# A minibinder against a MoaD/ThiS family protein from Thermoprotei

Target, a MoaD/ThiS family protein from Thermoprotei: MRLELITPTTGRVVKEVVLKGTVKLSDVVDAVFNELGVKMRYSDLEPYYLVVINGKQLEEGVRWDIIYLDDDDYVVIIPFASGG

Starting minibinder, 80 residues: MSEKQIQNFFADIFDAFKRIGVSPDENFKIVRKTFETMMAEGSFIERLIYKRGLRKAAKEKRGDLTEDLYNKLIQLVDSH

The predicted pose of the binder on its target:
């Protein structure tokens, strides 16, 4: 699967992740951070970022730990600063 | 944040949404929310940079946008 993070400060970061079966969005984000050496977890982004999965925005307020991805999925994460 | 960084930010979003197949309506909904959140939190100077950055990104990627989406983005910028 492919995860794209786009922010004004870091620019565009693209990561390809091989999934065996289905995996939680929260776990994919945490794995990407670990690979990049970023000392953050998915919960640090969840209140402040929009998620687009396969061309459709994940509704605001939906928890990332109940969203499951497979190896064919394409995820884009962008900031919107909605909670401060 | 420079105007160029903001232009590149919105341009990268438009490129990503083209690749992933985001509809024009969903594209506008997301970009408007992102832009309005930035405008609500920005200083006077930052808001000028955000407006110019989004306008330039829309112009840069105009060939990838529907005419309706492009016009909505320009109207969004002009309304602030």
């Amino acid at each position: 699967m492919r995860l794209e993070l786009i922010t004004p400060t870091t620019g565009r970061v693209v990561k390809e992740v091989v999934l065996k079966g289905t995996v939680k969005l929260s776990d994919v984000v945490d794995a990407v951070f670990n690979e990049l050496g970023v000392k953050m977890r998915y919960s640090d982004l969840e209140p402040y970022y929009l998620v687009v999965i396969n061309g459709k925005q994940l509704e605001e307020g939906v928890r990332w730990d109940i969203i499951y991805l497979d190896d064919d999925d394409y995820v884009v994460i962008i900031p919107f600063a909605s909670g401060g | 944040m420079s105007e160029k960084q903001i232009q590149n930010f919105f341009a990268d979003i438009f490129d990503a949404f083209k690749r992933i197949g985001v509809s024009p309506d969903e594209n506008f909904k997301i970009v408007r929310k992102t832009f309005e959140t930035m405008m609500a939190e920005g200083s006077f100077i930052e808001r000028l940079i955000y407006k110019r950055g989004l306008r330039k990104a829309a112009k840069e990627k105009r060939g990838d946008l529907t005419e309706d989406l492009y016009n909505k983005l320009i109207q969004l910028v002009d309304s602030h």

## The site

The site spans several of the target's strands and the loops beside them. Target residues I6, V52, V76 and I78 form a hydrophobic patch, bordered by the charged R2, E4 and R12 and by loops around P8 and G55. The binder's first helix lays F9, I13, A16, F17 and I20 along this surface. Its V22, in the following loop, meets target G55, and its second helix reaches target Q57, E60, F80 and A81.

All structures and outcomes here come from computational prediction, and real binding may differ. Each candidate makes one edit to the running best, initially the starting design, and is compared with it. Edits always refer to binder residues.

## The first helix and the hydrophobic patch

The first candidate carries F9M, replacing a ring that rests against target I6, T7, P8 and P79. Predicted binding is essentially unchanged, and the running best keeps F9. The methionine holds on to both target prolines but no longer reaches I6 or T7. A flexible nonpolar side chain seems able to do the ring's job, which suggests that covering the prolines matters more than being aromatic.

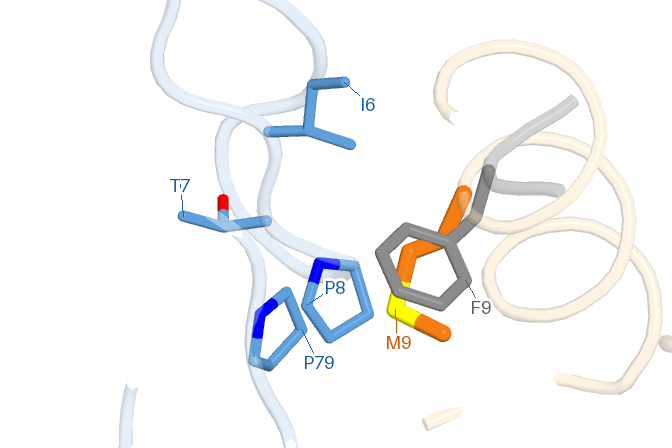
The F9M edit, with the old side chain in gray, the new one in orange, and target I6, T7, P8 and P79 in blue. These views use one predicted model apiece and draw its polar contacts as dashes; the discussion ignores those that don't recur across predictions.

Binder I13 sits one turn along the helix, in contact with target I6 and I78. The candidate with I13K is predicted to bind far worse. It has no reliable modelled pose, so its contacts are unknown. A likely explanation is that lysine brings a charge between two hydrocarbon side chains, where it would shed water without gaining a partner.

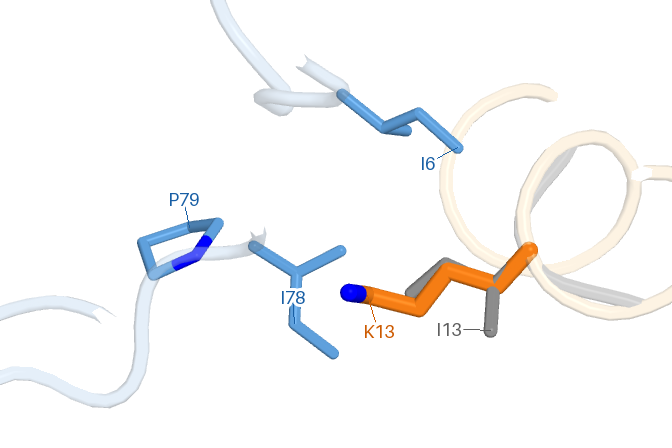
I13K laid onto the earlier design's pose, with target I6, I78 and P79.

I20Y changes the end of the first helix, where isoleucine touches target V52, G55, Y74 and V76. The calculation strongly disfavors this candidate and cannot place it on the target with confidence. Tyrosine is longer than isoleucine and carries a rigid, flat ring, which may not fit between the helix and the target's strands.

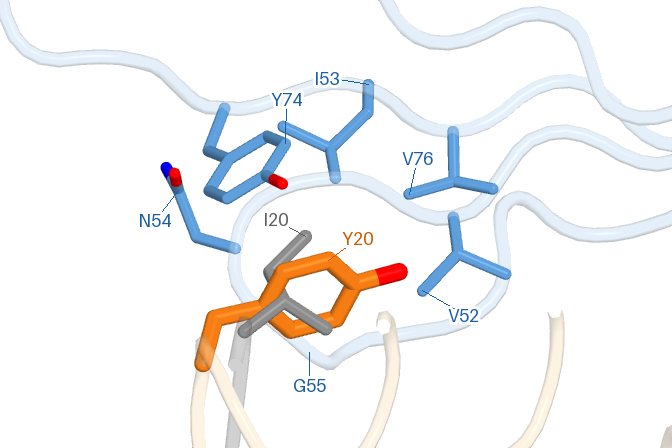
I20Y shown with target V52, I53, N54, G55, Y74 and V76.

F17Y adds a hydroxyl to a binder ring that leans on target V52. Computed binding goes down sharply, and no trustworthy arrangement of the complex emerges. Since the hydroxyl is the only difference, the tip of the ring probably lies in a tight or nonpolar space. A buried hydroxyl generally needs a hydrogen bond partner, which a valine side chain cannot supply.

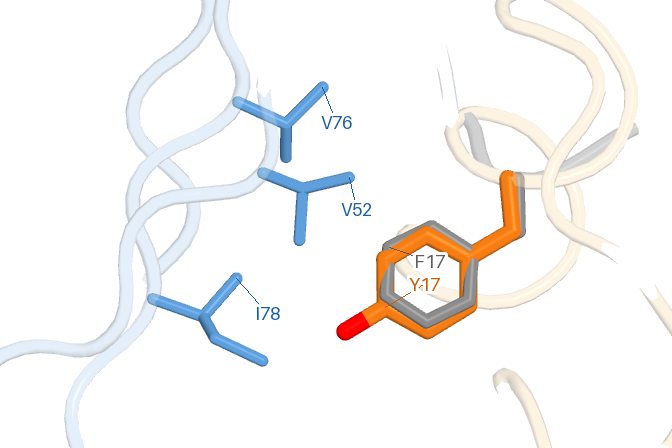
F17Y superimposed on the earlier design's pose, beside target V52, V76 and I78.

With I20W, tryptophan replaces the isoleucine that contacts target V52, G55, Y74 and V76. Predicted binding is greatly reduced, and the binder's position becomes uncertain. Tryptophan offers plenty of hydrophobic surface, so this result and the tyrosine one together point to shape: a bulky aromatic ring appears hard to accommodate here.

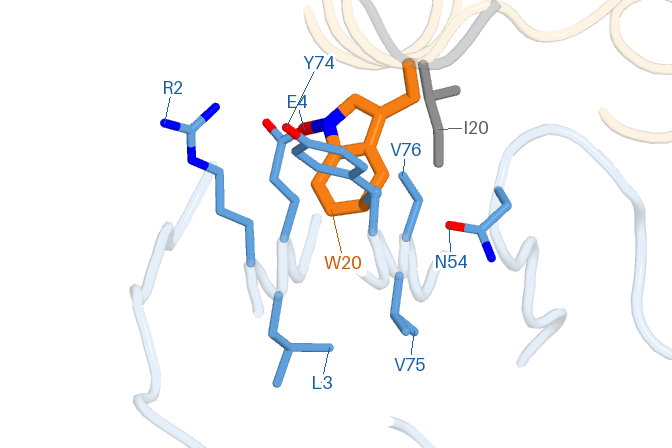
I20W among target residues including R2, E4, N54, Y74 and V76.

## The target's G55 and P8 loops

V22S puts a small polar residue in the binder's loop, where valine lies against target G55. This candidate is predicted to bind worse, and its pose is too uncertain for contacts to be assigned. Glycine leaves its backbone open to close packing, and valine's methyl groups may cover that surface in a way that serine cannot.

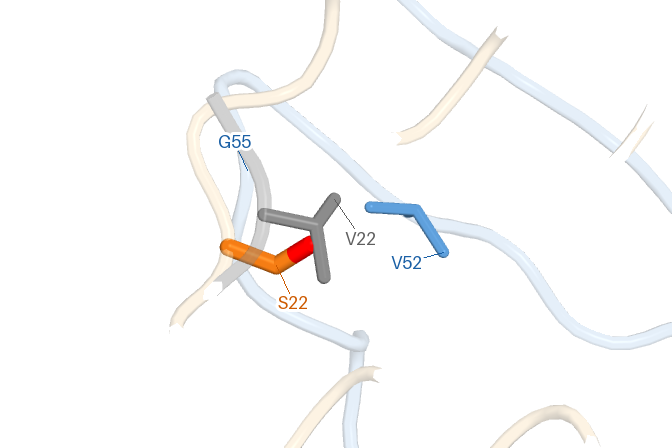
V22S placed on the earlier design's pose, with target V52 and G55.

F9Y keeps the binder ring that contacts target I6, T7, P8 and P79 and gives it a hydroxyl. It is disfavored by the calculation, which yields no dependable bound structure. As methionine is tolerated here, the trouble is plausibly the polarity or extra length of the hydroxyl near the target's prolines. The starting design remains the running best.

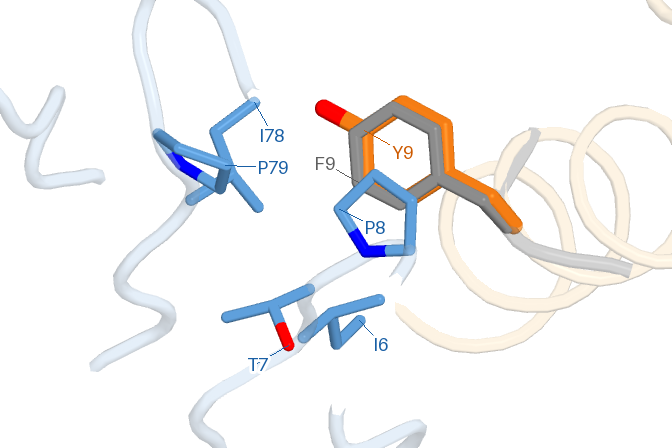
F9Y next to target I6, T7, P8, I78 and P79.

## The charged edge of the target's sheet

R19E reverses a charge on the first helix. The original arginine forms a salt bridge with target E4 but also lies near the positively charged target R12. Computed binding goes up by a large margin, and this candidate becomes the running best.

The new glutamate forms salt bridges with target R2 and R12, although it now has a like charge nearby in target E4. The two arginines appear to dominate this edge of the site, making an acidic side chain the better match. Elsewhere, binder D12 loses its contact with target I6, and binder A16 eases away from target V76. An existing salt bridge, then, is best judged together with all the charges around it. R19E is carried forward from here.

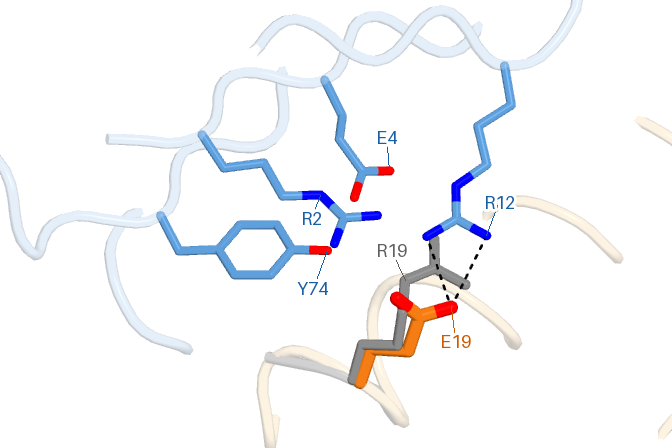
R19E with target R2, E4, R12 and Y74.

A16L enlarges a binder alanine that now only grazes target E4, I6, R12 and V76. The candidate is predicted to bind much worse than the running best. Leucine does make fuller contact with all of those residues and with target Y74, and binder E26 picks up target K56. However, binder F17 loses target V52, binder I20 loses target N54, and the salt bridge from binder E19 to target R2 disappears. The larger side chain seems to act as a wedge, gaining its own contacts at its neighbors' expense.

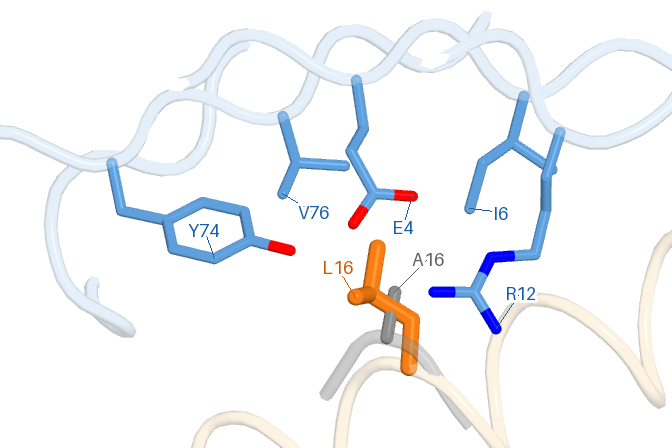
A16L surrounded by target E4, I6, R12, Y74 and V76.

D12A removes the carboxylate from a binder residue that sits against target R12. Predicted binding is reduced. Alanine still touches that arginine, while farther away binder E41 loses its contact with target S82. A polar group beside the arginine may be useful, though the contacts do not show whether the local or the distant change is responsible.

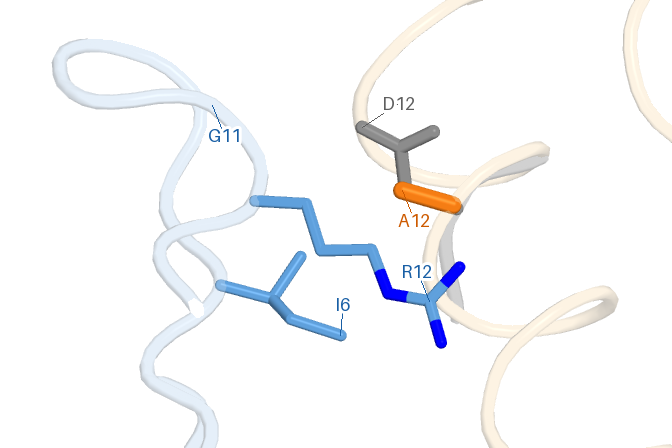
D12A near target I6, G11 and R12.

A16K introduces a long, positively charged side chain where the binder's alanine lightly brushes target E4, I6, R12 and V76. Computed binding falls steeply, with no credible pose to inspect. Lysine could in principle pair with target E4, but it would also approach target R12 and the hydrophobic patch. Taken with the leucine result, lack of room is the simplest reading.

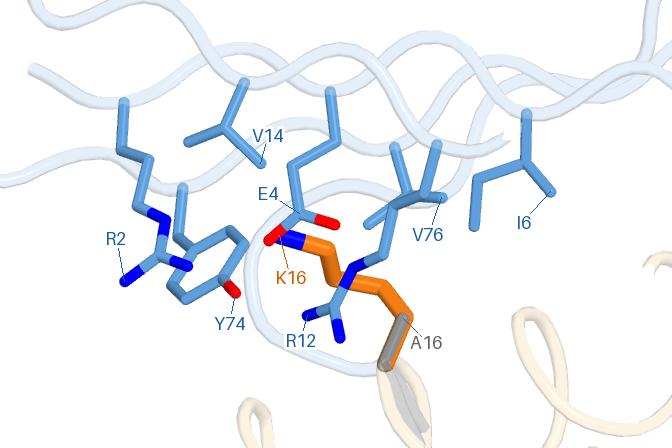
A16K overlaid on the earlier design's pose, with target residues including R2, E4, I6, R12 and V76.

## The rim near target G55 and R12

V22H swaps the binder valine on target G55 for an imidazole ring. The calculation disfavors it heavily and leaves the docking unresolved. Histidine is both larger and more polar than valine, and either property could interfere with a close fit against the target's backbone.

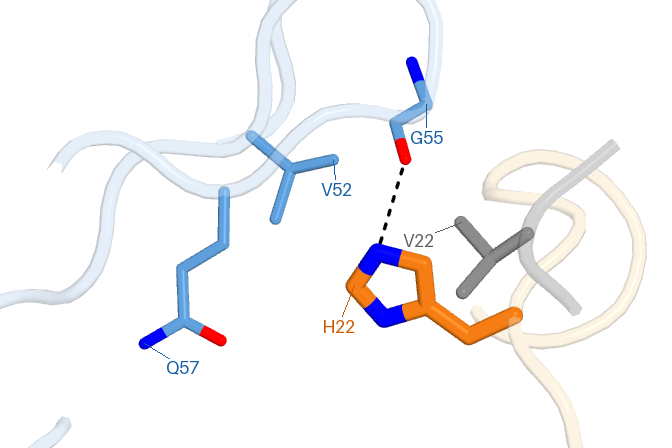
V22H alongside target V52, G55 and Q57.

D12N turns the binder aspartate beside target R12 into a neutral amide of nearly the same shape. Predicted binding stays about level, so the running best retains D12. Asparagine keeps the contact with the arginine. Set against the alanine result, this suggests that a short polar side chain is enough and that the negative charge is dispensable.

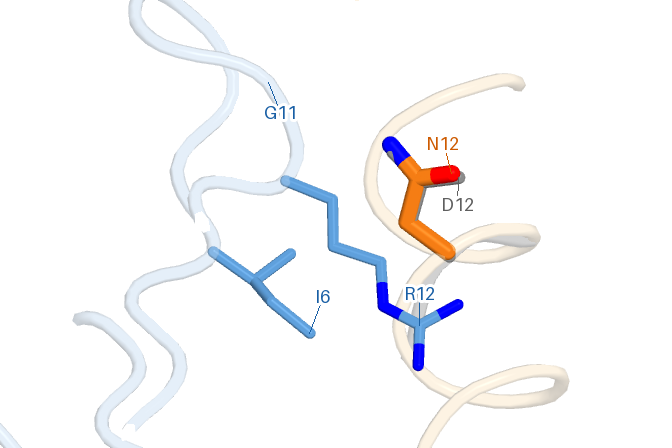
D12N with target I6, G11 and R12.

On the second helix, E26R replaces a glutamate that hydrogen bonds to the backbone of target Q57. This candidate is predicted to bind far worse. The arginine bonds to the backbone of target G55 instead. Binder T37 also loses its hydrogen bond to the backbone of target F80, and binder E41 loses both its backbone hydrogen bond and its packing with target S82. Glutamate accepts hydrogen bonds whereas arginine donates them, so the switch of partner may shift the helix and loosen its far end.

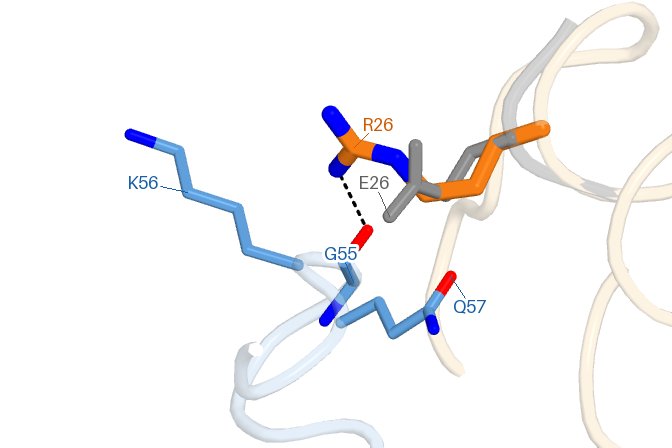
E26R beside target G55, K56 and Q57.

D12E keeps the charge of the binder aspartate that touches target R12 and lengthens it by one methylene. Computed binding goes down, even though glutamate preserves the contact and adds a hydrogen bond to that arginine's backbone. The contacts do not explain the drop. One possibility, consistent with the alanine and asparagine results, is that the position suits a polar group at aspartate's shorter reach.

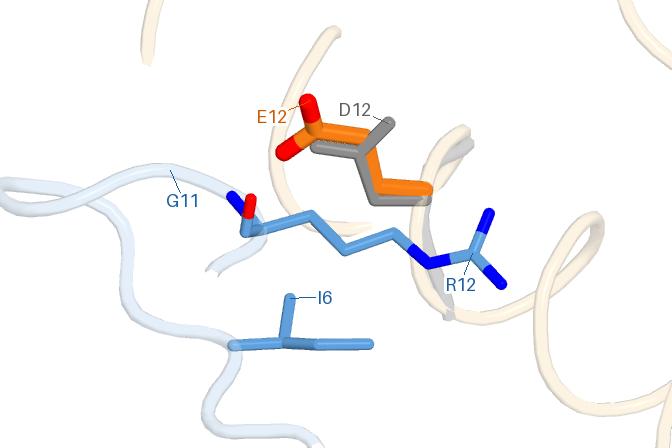
D12E shown against target I6, G11 and R12.

V22W places tryptophan in the binder's loop, in place of the valine that meets target G55. Predicted binding is much reduced, and the complex cannot be modelled with any certainty. The indole is probably too large for this spot. With serine and histidine also disfavored, the position appears to call for a compact nonpolar residue.

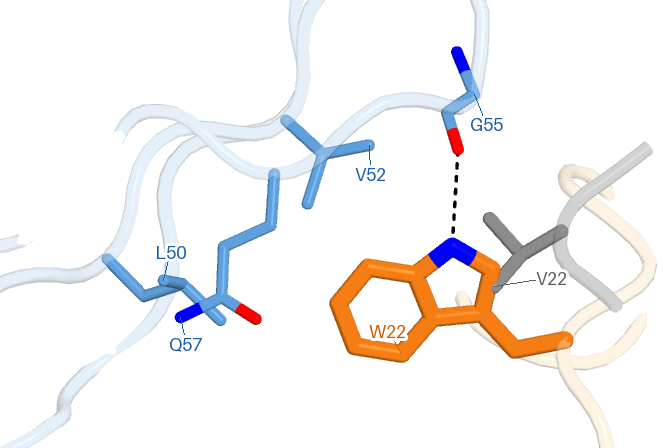
V22W with target L50, V52, G55 and Q57.

## The end of the first helix

I20M exchanges a branched side chain for an unbranched one of similar volume. In the running best, which carries R19E, the isoleucine touches target N54, G55 and Y74. Predicted binding is improved, and this candidate becomes the running best.

Methionine keeps those contacts and extends to target V52, V75 and V76. On the second helix, binder E26 gains a contact with target K56, and binder I30 gains one with target V52. In exchange, binder T37 gives up its hydrogen bond to target F80, and binder E41 no longer rests on target S82. A slender, flexible chain can probably follow the surface of the strands where the tyrosine and tryptophan rings cannot, although those two were tested without R19E.

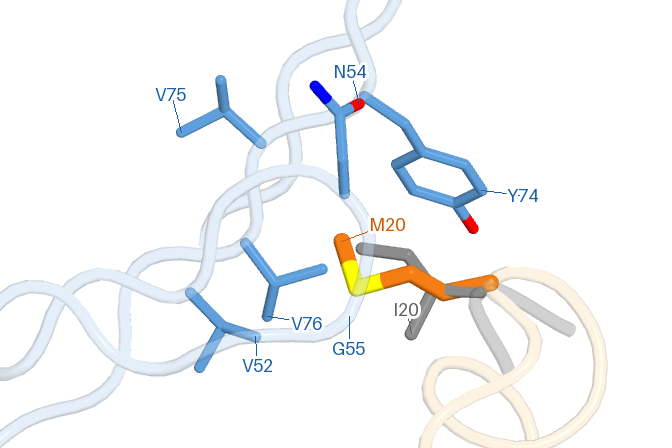
I20M among target V52, N54, G55, Y74, V75 and V76.

## The whole interface

The best design overall combines R19E and I20M. It is predicted to bind far better than the starting design, and its interface is modelled with confidence.

Final sequence: MSEKQIQNFFADIFDAFKEMGVSPDENFKIVRKTFETMMAEGSFIERLIYKRGLRKAAKEKRGDLTEDLYNKLIQLVDSH

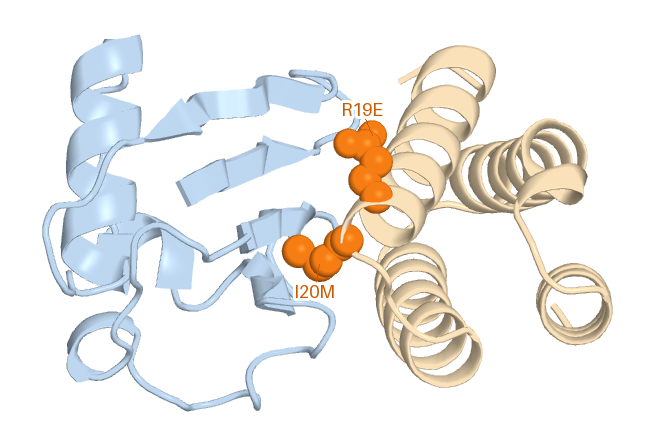
The final complex, with the target in pale blue, the binder in pale orange, and the side chains that differ from the start as orange spheres.

The predictions favor a binder whose first helix presents a closely fitted nonpolar face to the target's strands. Binder position 9 takes phenylalanine or methionine over target P8 and P79, and binder I13 and F17 cover target I6, I78 and V52. At binder position 20, methionine is the most favored of the residues tried. Alanine is preferred at position 16 despite its light contact, as is valine at position 22 against target G55.

Around that core, the calculation prefers glutamate at binder position 19, where it pairs with target R2 and R12 and gives the largest predicted gain. Binder position 12 suits a short polar residue, either aspartate or asparagine. On the second helix, glutamate is favored over arginine at position 26, where it bonds to the backbone of target Q57. Binder I30, K33, T37 and M38 complete the modelled interface, including a salt bridge from K33 to target E60, but their preferences are untested.

The binder changes to avoid, on these predictions, are lysine at 13, a ring hydroxyl at 9 or 17, larger side chains at 16, aromatic rings at 20 or 22, serine at 22, and alanine or glutamate at 12. Extra contacts at one residue are a poor guide on their own: computed binding is best when each side chain matches the local charge and fits the space available.